A surface of strands and loops rich in glycine and proline poses a chemical problem for a binder: much of it is bare backbone, with only scattered charged and hydrophobic side chains to recognize. The site studied here was of this kind, on a fumarylacetoacetase-like C-terminal domain-containing protein from Sphaerotilaceae, and the binder was a 117-residue nanobody. All structures and binding effects described here were computational predictions, not measurements.

Target sequence: MTNTPSSSPADLGAALAEAWTTDALLDDSAWSLPGEAAAYVAQAELAKRLDWLSPGRVQFWKCGGSSREGALGSSPLPPQRAREVRGLRNGGDFSDVTLVGAEAEIALRLGQDVTPEMAAALVPGQAEHLIDAMCVAVEWLGSRWQRGLAADNHLRLADAQTHGALALGPWQAWKPGHDWANQPCELIVEGQTPMGGLGGHGLNDPAWVVAGWLQIATRGGLTVPAGSVVTTGSWRVATKLAKGATVTARYEGLGELVVRC

Starting nanobody sequence: QVQLQESGGGLVQAGGSLRLSCAASGSTSSIDSMGWYRQAPGKQRELVAVIKDTSTYVADSVKGRFTISRDNAKNTVYLQMDSLRPEDTAVYYCNAEDKDDKALQYWGQGTQVTVSS

Computed backbone of the complex, before any changes:
């Protein structure tokens, strides 16, 4: 018998899938992944076991990065935790999910089917023509790790990059040529000082991720259907949420989304 | 670490003007944007104006009356408040956002603005 951490990505993916279903917390000292590639293997096993990517069904993803020169980070997301919100009493109450943070984001909707062959031909920053809609979104952060957001980076990546749930505001037409770098954005948590400013997207354009996202999403050989959604990374992040607090993501001129944890 | 020092608040008659100043010191190269919030009694703190490089935003409630500007040599941001109304009465807080940490903000201690009718 040994007390060394397990490093099997497949075993971790199975443990995460059970934790997602039971809402249990895993001991992050019991696990050690050797690198990012192993984390993505565990993430893929998690998604497979929970059937997040059934063929022919619209998919939900997160995909983002901190610079255009760096690699994108990504994860498939559970469809049953992605909710269209039309009010606090119409999809906006997430008190049934254990959450550790909130992120203001812009989500994009794919306007046509994208095959692996189409995705392979895409060039970074030149794929916005595939998007037909956008919305204000809140990505709720969650964790299956006892140390939550303080868990090791590779363990968090395996855990769907700390995903909890996705709130999607009303869809609106995609706006080509929008000045995202100077877009006013606020994240307002009831009982906390609001956060606001100009811009905040790590790539200065939510659509930057589209080519890389689709190349990742088609690597299993399946077409990504029209209607599939990617949330494109945080503009502002709030943690230490009080139960029952209202969270508002406001994008001046584009709309706002009001949700409750 | 960034320190923010506000000045310029006070009592003014309706229709009058005030100019608030906020001097930043410390690790000022870590600042992305600076701005002003205000908090009236019993209300949540609200965004008033922000400046980032040469771009500015001013809240609709004060648009046309308030102007934000910056003196880069002095690491100082100004809020020029004209045509003041009693509803502008609040504590005004200087704010700065960190360039790299999306959860990190810096705050001044606040300066009171009181607009009498």

Residues were numbered sequentially along each chain, not by an antibody scheme. Every mutation was in the binder, and each candidate was built from and compared with the reference, the best design up to that point.

The first candidate combined two CDR3 mutations, Lys102 to His and Ala103 to Ile. Lys102 had hydrogen-bonded to the target backbone at Gly200 and Ser234, while Ala103 only grazed the target's Met195 and Val237. The predicted outcome for engagement of the target was a large loss. No reliable binding mode emerged. Histidine may have been too short or isoleucine too bulky, but their effects could not be separated.

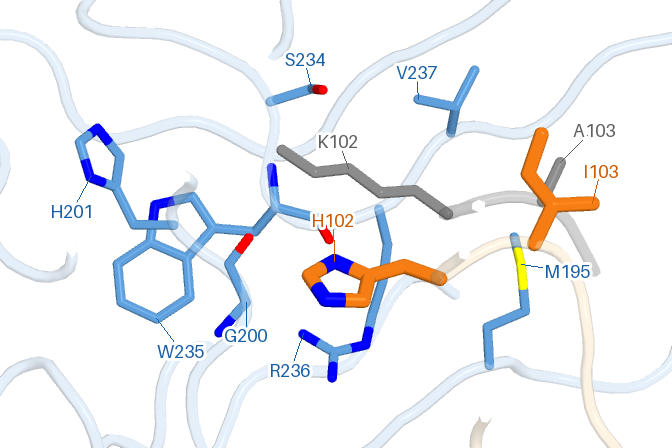
Lys102 to His and Ala103 to Ile near Met195, Gly200, Ser234 and Val237, with old side chains in gray, new ones in orange and target residues in blue. The close-ups each come from a single predicted structure, whose polar contacts are dashed; the discussion ignores those that don't recur across predictions.

Ser55 to Trp replaced a CDR2 residue that lay against the target's Asn182 and hydrogen-bonded to it. Adding this mutation was expected to make binding much weaker. The complex could not be modelled with confidence, possibly because an indole ring did not fit where serine had been.

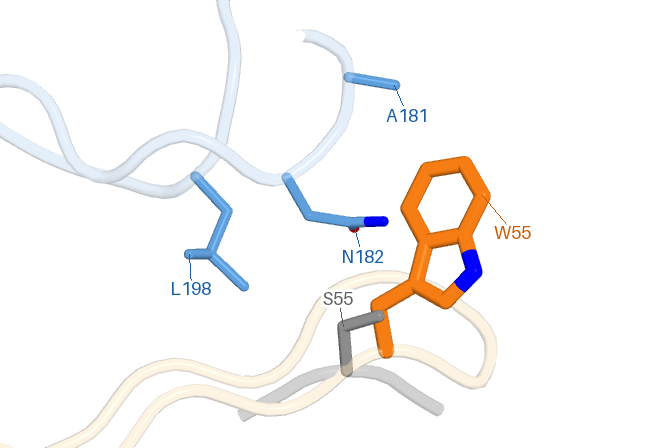
Ser55 to Trp, with target residues Ala181, Asn182 and Leu198.

Tyr57 to Asn, also in CDR2, exchanged a ring that rested on the target's Pro184, Leu198 and Glu252. The computed effect on affinity was detrimental. The binder's placement became uncertain, and a short amide probably could not cover the same surface.

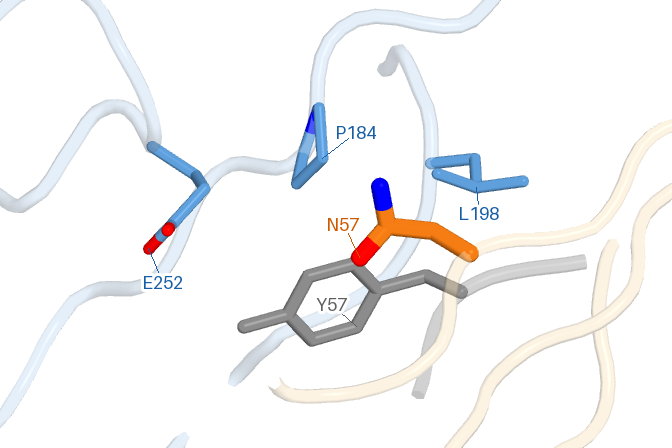
Tyr57 to Asn, with target residues Pro184, Leu198 and Glu252.

Lys102 to Leu was evaluated on its own, again changing the residue bonded to the target's Gly200 and Ser234. The result was a far looser predicted binder than the reference, with no dependable pose. Leucine's side chain cannot donate hydrogen bonds, which suggested that lysine's long reach and charged tip mattered.

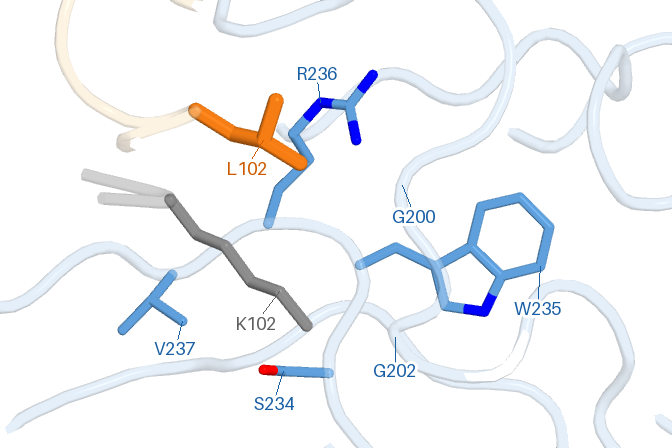
Lys102 to Leu, with target residues Gly200 and Ser234 to Val237.

Asp32 to Asn altered a CDR1 residue that had no persistent contact with the target. Relative to the reference, it made the nanobody a far better predicted binder, and this candidate became the reference. Asn32 hydrogen-bonded to the target backbone at Leu198. The binder's Lys102 gained packing against Trp235 and Arg236, although its Tyr57 lost contact with Leu198. An amide can donate a hydrogen bond to a backbone carbonyl whereas a carboxylate cannot, which plausibly explained the gain.

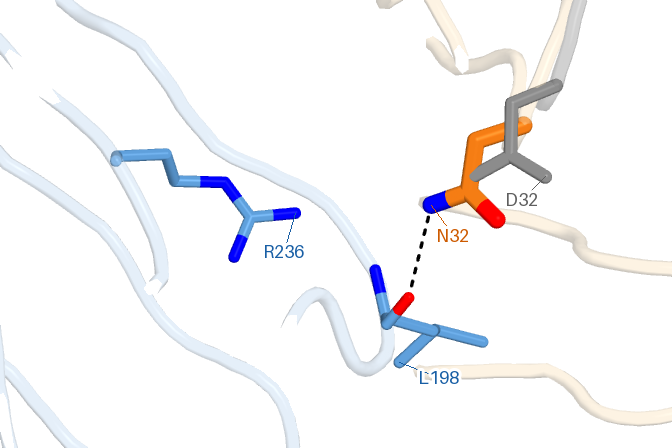
Asp32 to Asn, with target residues Leu198 and Arg236.

Ser55 to Ala removed the hydroxyl from the residue bonded to the target's Asn182. After this mutation, the binder showed approximate parity in computed affinity with the reference, which was retained. Alanine still touched Asn182 without the hydrogen bond. Taken with the tryptophan result, this implied that small size mattered more here than polarity.

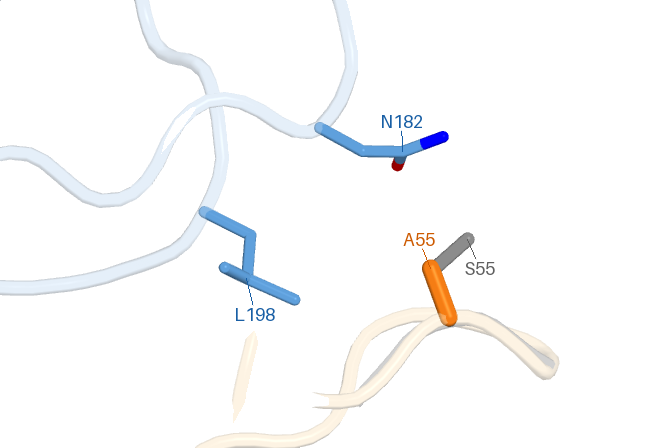
Ser55 to Ala, with target residues Asn182 and Leu198.

Lys102 to Pro changed a residue that now also packed along the target's Ser234, Trp235 and Arg236 and formed a backbone-to-backbone hydrogen bond with Val237. The modelled outcome for target engagement was a large loss. Proline only brushed Met195, Trp235 and Arg236. The binder's Asn32 lost its bond to Leu198 and Ala103 left Val237, though Trp107 gained contact with Pro194. Lacking both a backbone NH and a long side chain, proline probably undid the pairing of CDR3 with this strand.

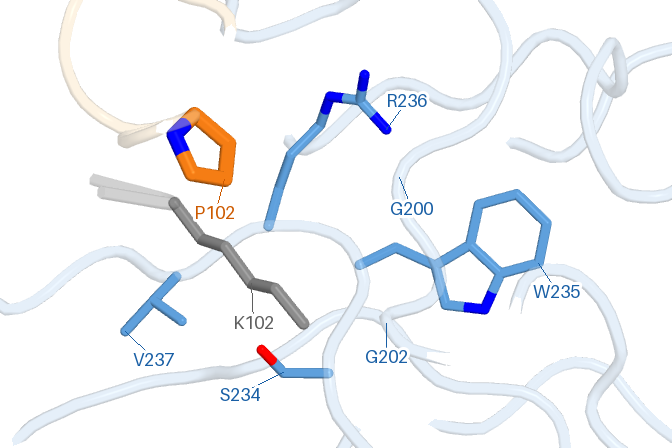
Lys102 to Pro, with target residues Gly200 and Ser234 to Val237.

Lys52 to Arg modified a CDR2 residue that hydrogen-bonded to the target backbone at Ala181 and lay on Leu198. This substitution was expected to weaken binding greatly. Yet arginine kept both contacts and added hydrogen bonds to Asn182 and the Leu198 backbone. The binder's Gln105 also gained a bond to the Gly196 backbone, and Trp107 met Pro194. The contacts did not explain the loss.

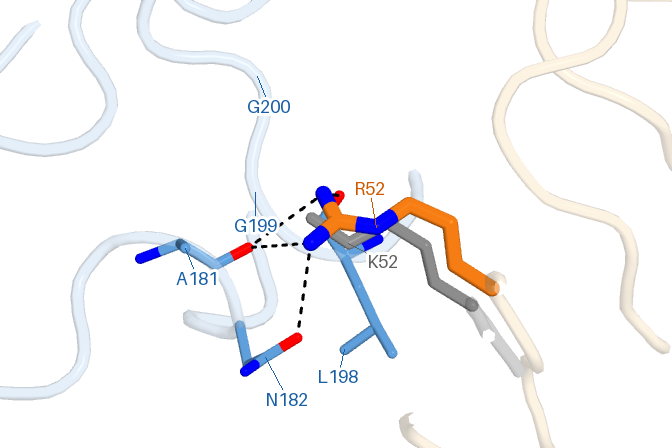
Lys52 to Arg, with target residues Ala181, Asn182 and Leu198.

Asn32 to Leu replaced the amide bonded to the target backbone at Leu198. The predicted effect on affinity was detrimental. Leucine found no lasting partner. The binder's Tyr57 regained Leu198 but lost a hydrogen bond to Glu252, Arg45 shifted from Pro194 to Thr193, and Lys102 lost Trp235. Since neither aspartate nor leucine matched asparagine, the position appeared to need a hydrogen-bond donor and not merely a neutral residue.

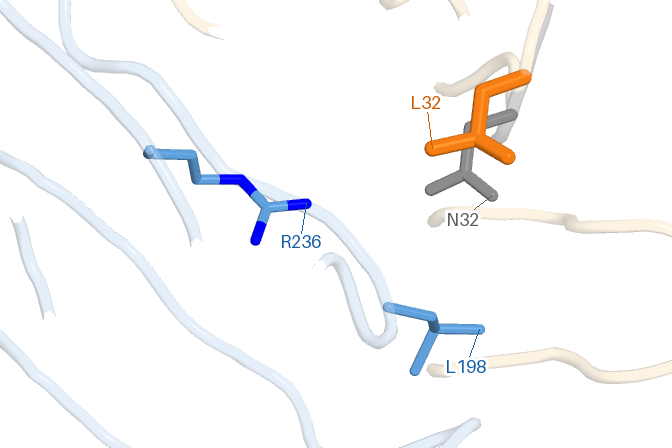
Asn32 to Leu, with target residues Leu198 and Arg236.

Asp100 to Tyr changed a CDR3 residue with no sustained target contact. The resulting nanobody was predicted to bind more tightly than the reference and took its place. Tyrosine made no sustained contact either, and the only addition was between the binder's Trp107 and the target's Pro194. The contacts left the gain largely unexplained, though an indirect effect on loop shape or charge was possible.

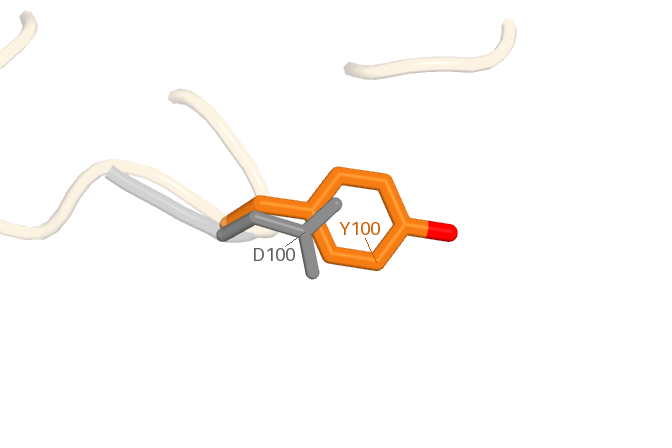
Asp100 to Tyr, with no target residue close enough to be drawn.

Gln105 to Glu introduced a charge at a CDR3 residue that lay against the target's Met195. Relative to the reference, it made the nanobody a much poorer predicted binder. No convincing complex was obtained. The two side chains are similar in shape, so the likely cause was placing a carboxylate beside methionine and backbone carbonyls.

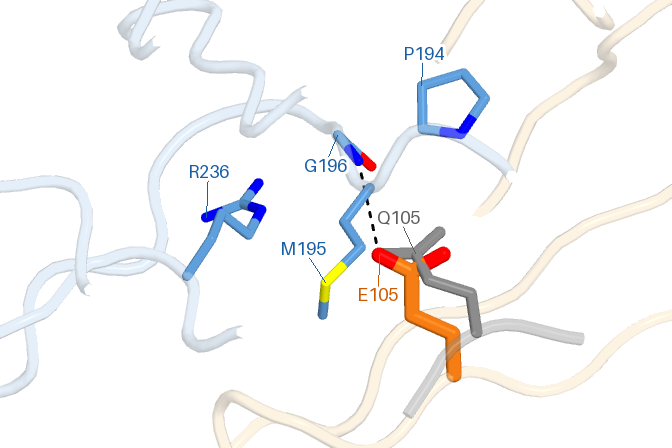
Gln105 to Glu, with target residues Pro194, Met195, Gly196 and Arg236.

Ser33 to Leu enlarged a CDR1 residue that lightly touched the target's Gly196, Gly197 and Leu198. After this mutation, the binder showed a large loss in computed affinity and had no well-defined pose. Serine's light contact may have reflected closeness to the strand, with no spare room for a branched side chain.

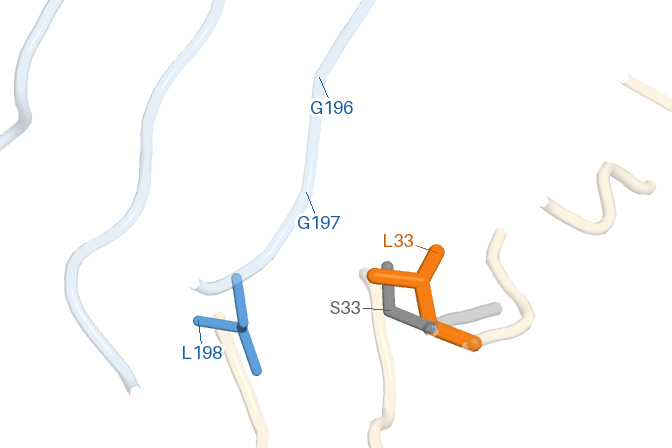
Ser33 to Leu, with target residues Gly196, Gly197 and Leu198.

Asn32 to Asp was paired with Tyr57 to Glu. Asn32 had bonded to the target backbone at Leu198, while Tyr57 had packed against Pro184 and Glu252 and hydrogen-bonded to the latter. The predicted outcome for engagement was a large loss, and the binding mode was unresolved. The pair reversed an earlier gain and put an acid near the target's Glu252, so either mutation could have been responsible.

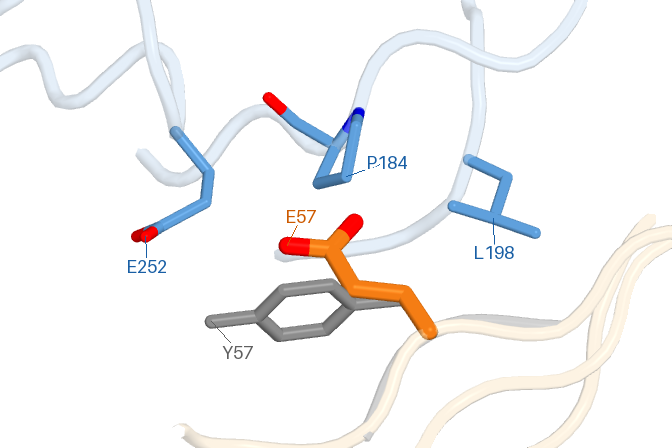
Tyr57 to Glu, laid onto the earlier design's pose, with target residues Pro184, Leu198 and Glu252.

Val50 to Trp in CDR2 was combined with Glu97 to Asp in CDR3. Val50 had rested on the target's Gly197 and Leu198, and Glu97 had formed a salt bridge with Arg236. Adding both was expected to make binding tighter, and this candidate became the reference. Trp50 kept valine's contacts and extended over Pro184, Glu186 and Gly196, while Asp97 preserved the salt bridge and touched Gly196. The binder's Ser33 gained a hydrogen bond to the Leu198 backbone, Tyr37 switched its bond from the Gly196 backbone to Glu186, and Asp60 no longer sat near the like-charged Glu252. A flat ring plausibly suited the surface exposed by the glycines, but neither mutation was tested alone.

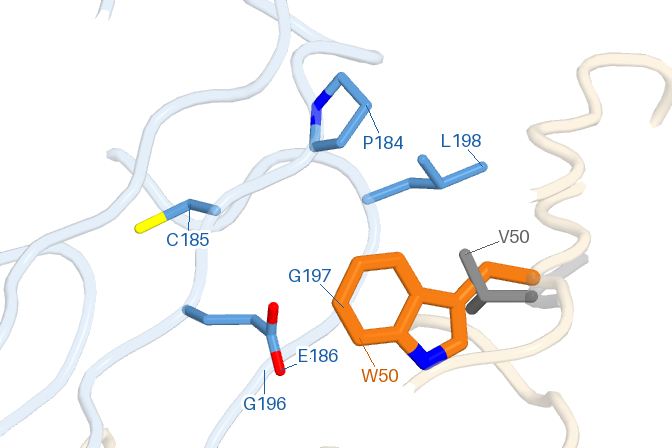
Val50 to Trp, with target residues Pro184, Glu186, Gly196, Gly197 and Leu198.

Lys102 to Arg varied the residue that bonded to the target backbone at Gly200 and Val237 and lay along Trp235, Arg236 and Val237. No appreciable effect on affinity was expected, and the reference was retained. Arginine traded the Gly200 bond for one to Ser234, but kept the backbone bond to Val237 and the packing on Trp235 and Arg236. Unlike histidine, leucine or proline, it shares lysine's length and charged tip, which probably accounted for the tolerance.

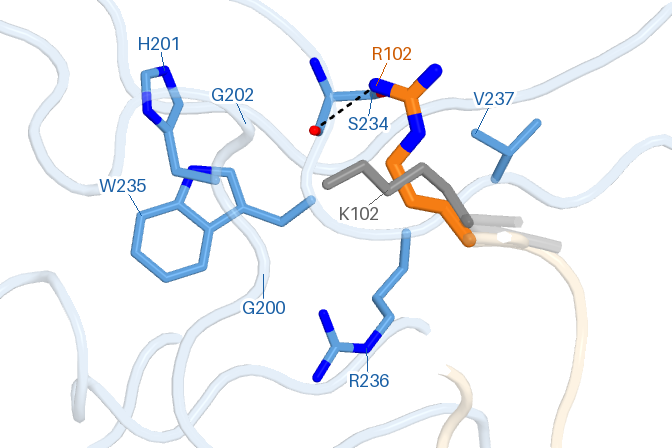
Lys102 to Arg, with target residues Gly200 and Ser234 to Val237.

The best design overall carried Asp32 to Asn, Val50 to Trp, Glu97 to Asp and Asp100 to Tyr. Its interface was modelled with confidence, and it was predicted to bind far better than the starting nanobody.

Final nanobody sequence: QVQLQESGGGLVQAGGSLRLSCAASGSTSSINSMGWYRQAPGKQRELVAWIKDTSTYVADSVKGRFTISRDNAKNTVYLQMDSLRPEDTAVYYCNADDKYDKALQYWGQGTQVTVSS

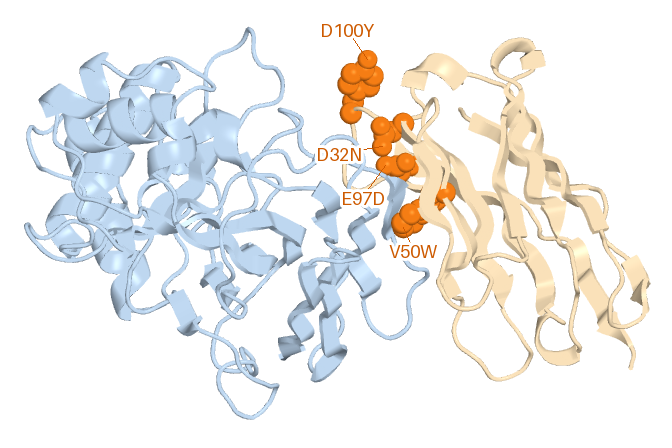
The whole final complex, with the target in pale blue, the binder in pale orange and side chains that differ from the start as orange spheres.

The predictions favored a binder that engaged the backbone of two target segments, Met195 to Gly200 and Ser234 to Val237. For the first, they favored an amide at binder position 32, a small serine at 33 and neutral glutamine at 105. For the second, they favored lysine or arginine at 102, whose backbone paired with Val237. Trp50 over the glycines and Asp97 opposite Arg236 were favored as a pair. The binder's Lys52, a small residue at 55 and Tyr57 covered the target's Ala181, Asn182, Pro184 and Glu252, while Tyr100 helped without steady contact. Framework residues Tyr37, Arg45, Leu47 and Trp107 met the target's Glu186, Thr193 and Pro194 but were never varied. The predictions disfavored bulk at 33 and 55, acids at 32 and 105, leucine at 32, leucine or proline at 102, loss of the ring at 57, and arginine at 52 despite its extra hydrogen bonds.